# Substitutions in a minibinder against an Acinetobacter META domain

The target was a META domain-containing protein from Acinetobacter.

Target sequence: MLTWIVTQINDVKYKADPQQSDVPSLIFDNTQLSGTDGCNRLMGGYAVKGTQITFSEIAKTRRACLSPTNLPDKFTNALNQVTQYKVSETELKLMDSNKNTVLEFKTQR

Starting binder sequence: MKYLKDADIKVFKDKNGRLFLKLPGEPLREVKKRKNKNGETAYFVDLPSYVSDEIVSEILRRIEELL

All structures and binding outcomes described here were computed, and none was measured.

## The binder's loops and helix

In the first round, the binder bearing the substitution L to M at position 47 was predicted to bind less strongly than the starting design, the initial reference. L47, in a loop, had formed a backbone hydrogen bond with target R62 and rested against R62 and A64. The variant could not be placed with confidence, perhaps because flexible methionine filled this space less snugly than branched leucine.

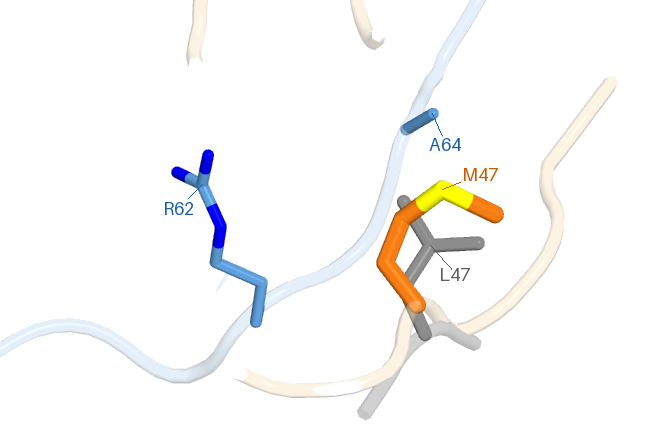
L to M at position 47 beside target R62 and A64, with the old side chain in gray, the new in orange and target residues in blue. Here and below, any dashes link polar atoms that lie close in one sampled model; a bond that most other predictions lack is treated as absent in the text.

When the binder was edited by V to H at position 56, in its helix, it was predicted to bind less strongly. Both residues touched target A64, so the contacts did not explain the decline, although a polar ring may have suited alanine's methyl group less well than valine did.

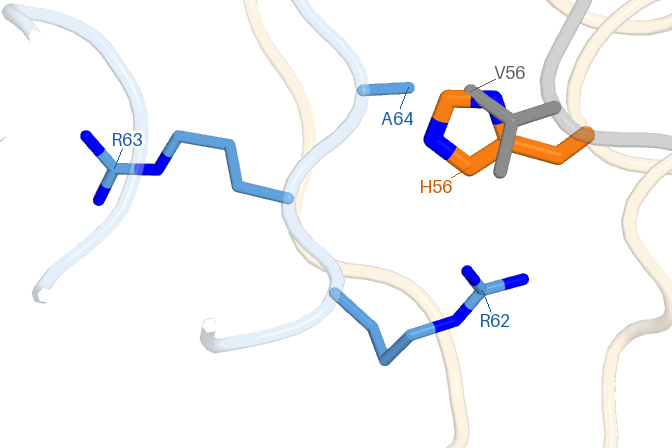
V to H at position 56, with target R62, R63 and A64.

Modelling V to Q at loop position 51 suggested much poorer binding. V51 had bonded to target R62 through its backbone, and the variant yielded no reliable pose. Glutamine has the same backbone groups, so the effect was probably indirect, with the nonpolar valine helping to shape the loop.

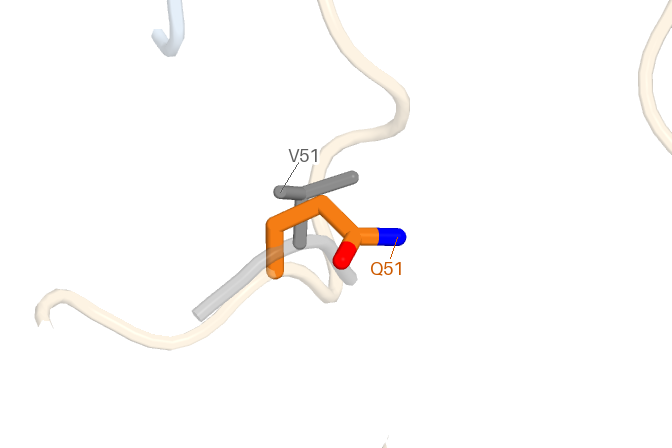
V to Q at position 51, with no target residue near enough to be drawn.

The fourth round combined K to E at position 37 with L to R at position 47, and predicted affinity decreased sharply. K37 had formed a salt bridge with target D17, which glutamate would be expected to repel, while arginine brought positive charge beside target R62. No dependable pose emerged, and either substitution could have been responsible.

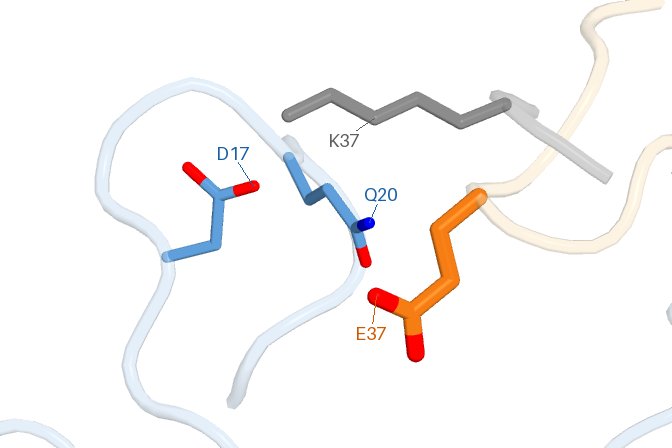
K to E at position 37, laid onto the earlier pose, with target D17 and Q20.

In the next variant, D to S at position 46 and L to A at position 60 together reduced predicted binding. Serine could not reproduce the salt bridge from D46 to target R63, and alanine offered little of the surface with which L60 had covered target A64, C65 and L66. The pose was uncertain and the two effects inseparable. The starting design remained the reference.

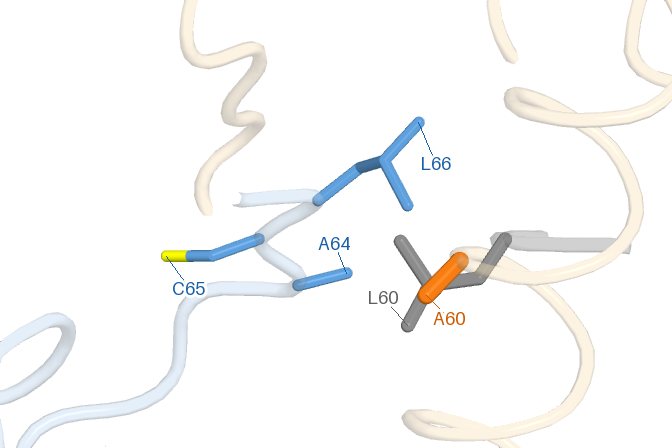
L to A at position 60, with target A64, C65 and L66.

## The turn at positions 36 and 37 and the strand interface

Bearing N to T at position 36 and K to Y at position 37, the binder was predicted to bind more strongly. N36 had made no consistent contact, whereas T36 lay against target P68 and T69. Y37 gave up the lysine's salt bridge to target D17, but settled against Y14, D22, T69 and L71 and formed a hydrogen bond from its backbone to D22. Covering this partly hydrophobic patch plausibly outweighed an exposed ion pair. Both substitutions were carried into the new reference.

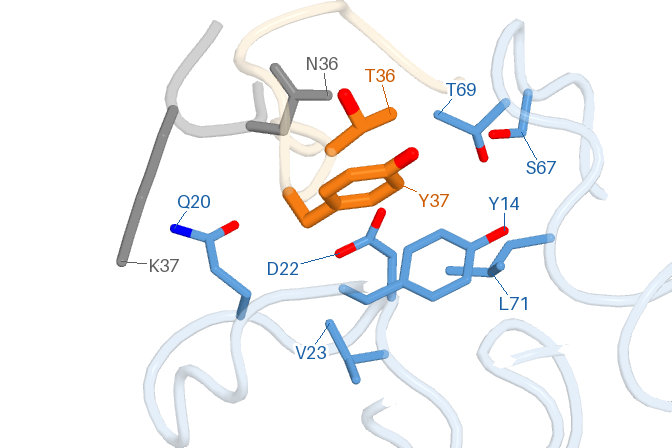
N to T at position 36 and K to Y at position 37, with the old binder laid onto the new pose near target Y14, D22, T69 and L71.

When this reference was edited by Y to S at position 37 and S to D at position 49, it was predicted to bind far less strongly. S37 hydrogen-bonded to target D22 and touched Q20, but no longer reached Y14, T69 or L71, and binder T36 lost its hold on target P68 and T69. Position 49 only grazed target R62 in either form. The lost ring was the likelier cause, though it was not tested alone.

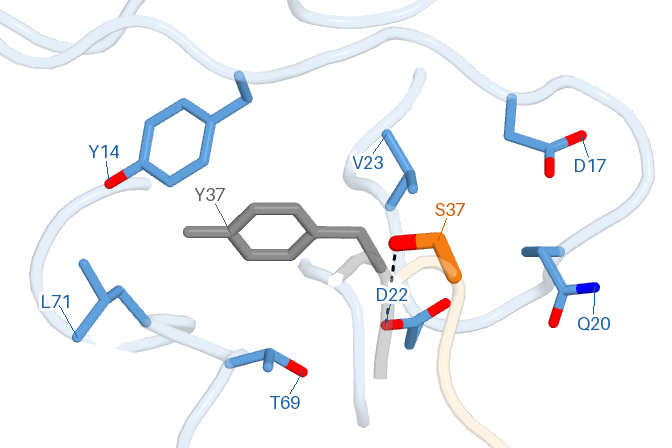
Y to S at position 37, with target Y14, Q20, D22, T69 and L71.

Modelling E to D at position 64 with L to F at position 67, near the binder's C-terminus, suggested poorer binding. D64 still touched target L66, as E64 had, while F67 lacked even the faint contact that L67 had made there. These small differences explained little, although aspartate is generally less favorable in a helix than glutamate.

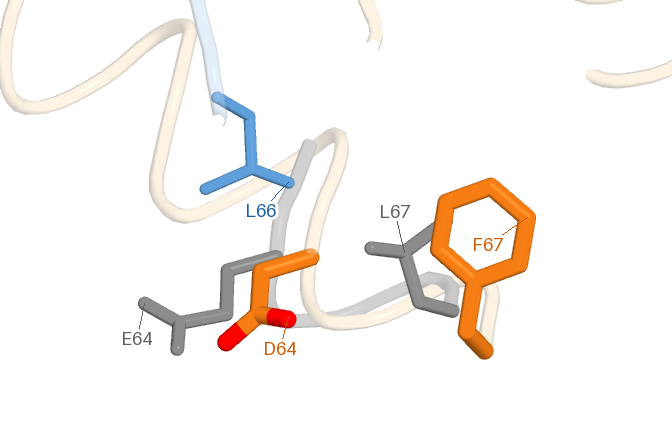
E to D at position 64 and L to F at position 67, with target L66.

The ninth round paired F to D at position 44 with S to D at position 52, and predicted affinity decreased. D44, on the binder's pairing strand, still met target R63 and C65, but without an aromatic face. D52 lost the serine's backbone hydrogen bond to target R62, and binder R34 lost both a hydrogen bond to target S21 and its proximity to the like-charged R63. Neither added acid formed a salt bridge with the nearby arginines.

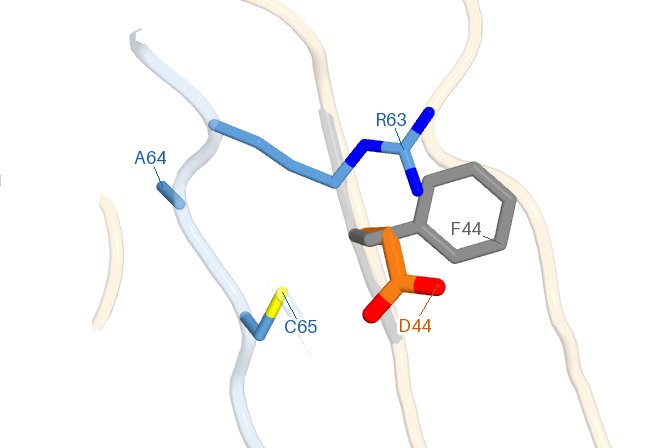
F to D at position 44, with target R63, A64 and C65.

In the following variant, Y to E at position 37 and I to F at position 63 greatly reduced predicted binding. E37 touched only target Q20, abandoning all the tyrosine's contacts, and binder T36 again left target P68 and T69, although binder R34 gained contact with target S21. F63 lost the isoleucine's marginal contact with target L66. The recurring loss at T36 suggested that Y37 held the whole turn in place.

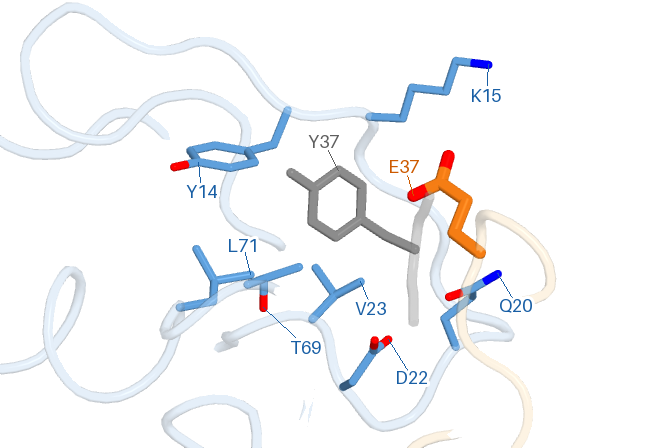
Y to E at position 37, with target Y14, Q20, D22, T69 and L71.

Bearing F to Y at position 44 and V to L at position 45, the binder was predicted to bind with about the same strength. Y44 lay on target R63 and C65 as phenylalanine had, and L45 kept the backbone hydrogen bond to target A64. Retaining the ring and the strand pairing apparently sufficed. The reference was unchanged.

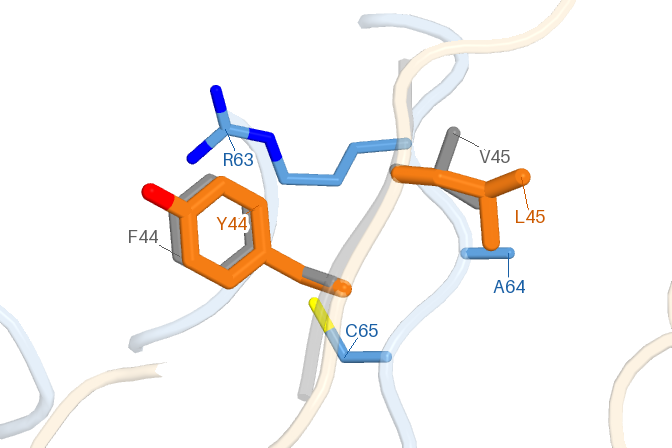
F to Y at position 44 and V to L at position 45, with target R63, A64 and C65.

## The loops flanking the pairing strand

When the binder was edited by L to W at position 47, it was predicted to bind far less strongly. The leucine's fit against target R62 and A64 gave way to an unreliable pose, as it had in the methionine and arginine variants. The site seemed to need leucine's particular size and shape, since other hydrophobic residues did not replace it.

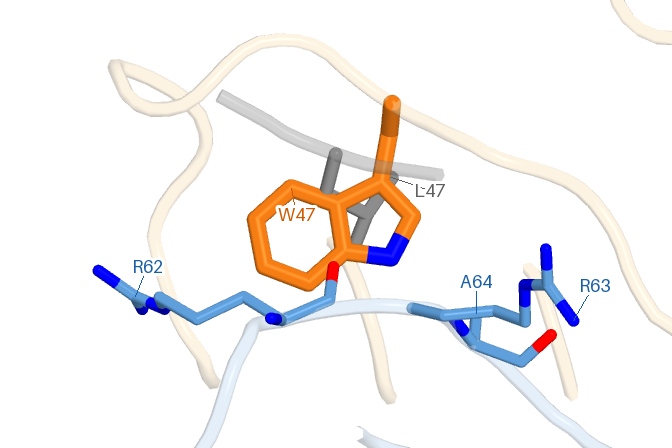
L to W at position 47, with target R62, R63 and A64.

Modelling K to Y at position 35, on the strand leading into the turn, suggested poorer binding. Both residues only brushed target Q20 and D22, leaving the result unexplained by direct contacts. Removing a positive charge near the acidic D22 may have contributed.

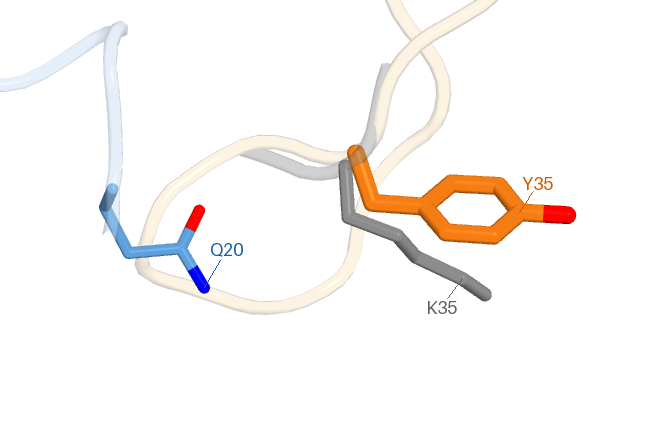
K to Y at position 35, with target Q20.

The fourteenth round combined T to E at position 36 with Y to K at position 37, and predicted affinity decreased. E36 exchanged packing on target P68 and T69 for a hydrogen bond to S67, and placed its negative charge near D22. K37 touched only target Q20 and did not recover its original salt bridge. Charged side chains seemed a poor replacement for close packing here.

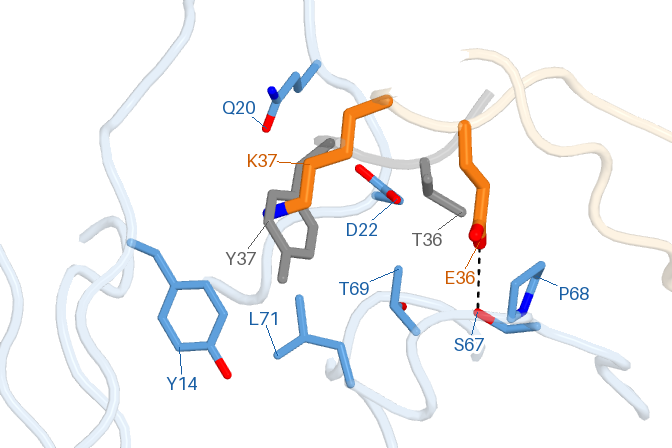
T to E at position 36 and Y to K at position 37, with target Y14, Q20, D22, S67, P68 and T69.

In the next variant, T to N at position 36 and S to E at position 49 reduced predicted binding. N36 hydrogen-bonded to target S67 but left P68 and T69, while E49, like serine, scarcely reached target R62. Because Y37 was retained, this hinted that threonine made its own contribution, although the glutamate could also have been costly.

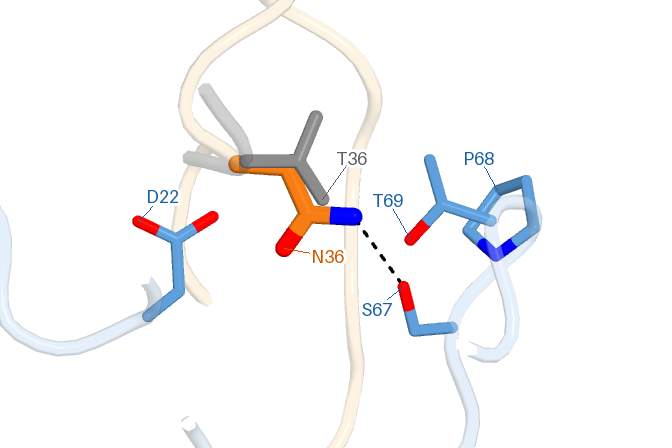
T to N at position 36, with target D22, S67, P68 and T69.

Bearing S to Q at position 49 and D to W at position 53, the binder was predicted to bind more strongly. Q49 donated a hydrogen bond to the backbone of target K60 and bonded through its own backbone to R62. In the helix, W53 replaced the aspartate's salt bridge to target R62 with packing against it. An indole can stack on arginine and shield its aliphatic stem, but the gain could not be assigned to either substitution. Both entered the reference.

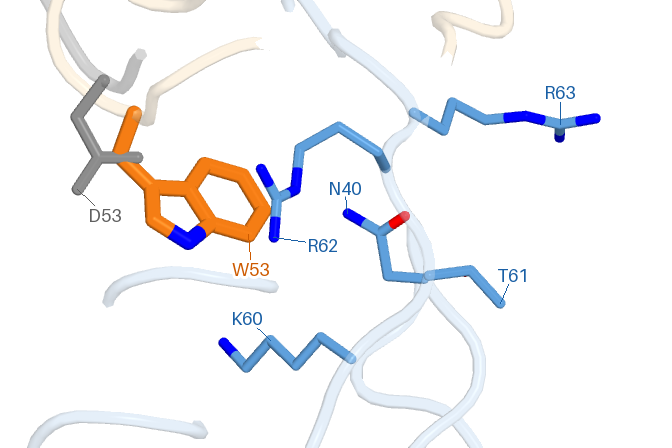
D to W at position 53, with target K60, T61 and R62.

When this reference was edited by V to I at position 51, it was predicted to bind about as strongly. The backbone hydrogen bond to target R62 persisted. Set beside the glutamine result, this suggested that a branched, nonpolar side chain maintained the loop. Valine was retained.

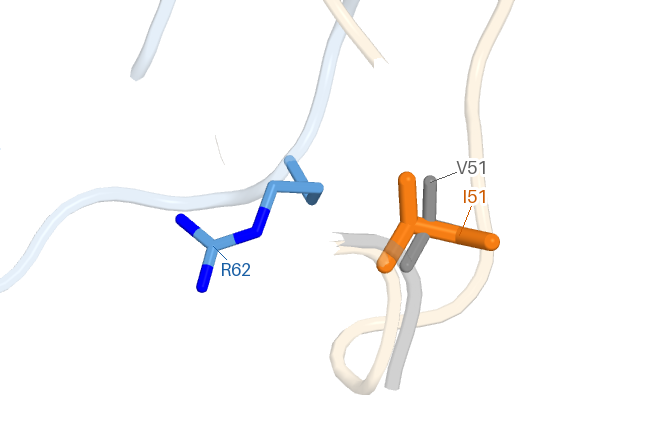
V to I at position 51, with target R62.

## The pairing strand at position 42

Modelling A to M at position 42 suggested better binding. Alanine had touched only target S67, whereas methionine extended across C65, S67 and P68, probably filling space left empty. Nearby, binder T36 gained contact with target D22, Y37 shifted its packing from target D22 to V23, and R34 lost a hydrogen bond to the backbone of target G38. The substitution was kept.

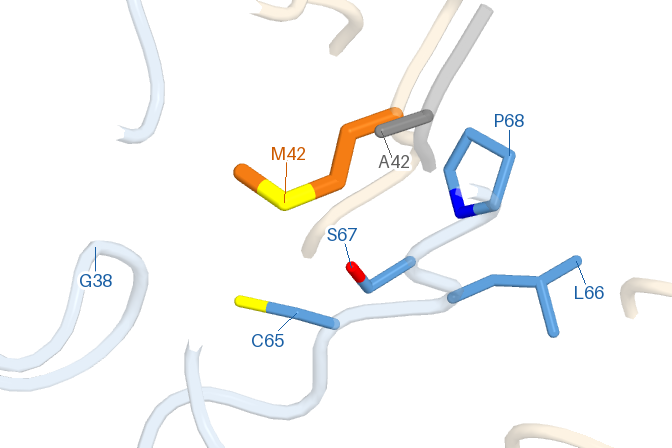
A to M at position 42, with target G38, C65, S67 and P68.

## The interface as a whole

The best design carried T36, Y37, M42, Q49 and W53. It had a confidently modelled interface and was predicted to bind far more strongly than the starting design.

Final binder sequence: MKYLKDADIKVFKDKNGRLFLKLPGEPLREVKKRKTYNGETMYFVDLPQYVSWEIVSEILRRIEELL

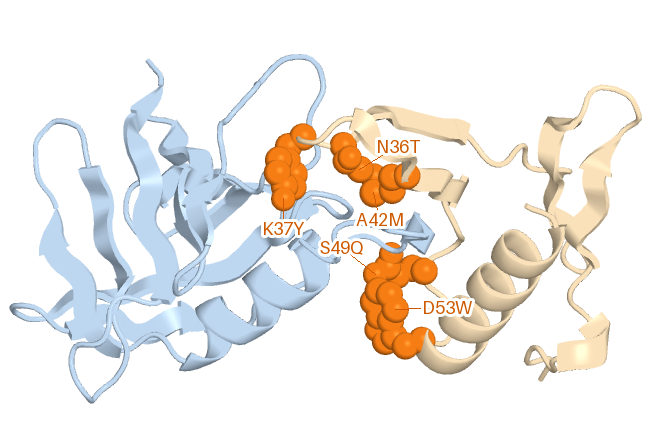
The final complex, with the target in pale blue, the binder in pale orange and the substituted side chains as orange spheres.

The predictions favored a binder that paired with the target's R62 to L66 segment, through the backbones of binder Y43, V45 and L47, and packed closely around it. Along the binder's strand, they favored methionine at 42, an aromatic ring at 44 and aspartate at 46 opposite target R63. Near target R62, they favored leucine at 47, valine or isoleucine at 51, and Q49 together with W53. The binder's helix was best served by nonpolar V56 and L60 over target A64 to L66, and its turn by T36 and Y37 against target Y14, V23, P68, T69 and L71. Evidence for several of these preferences came only from paired substitutions.

The predictions disfavored replacing L47, placing polar residues at 51 or 56, and exchanging Y37 for a small or charged side chain. Every variant with an added acid also fared worse, though each carried a second substitution. On this target, close nonpolar and aromatic packing generally appeared more valuable than additional charge.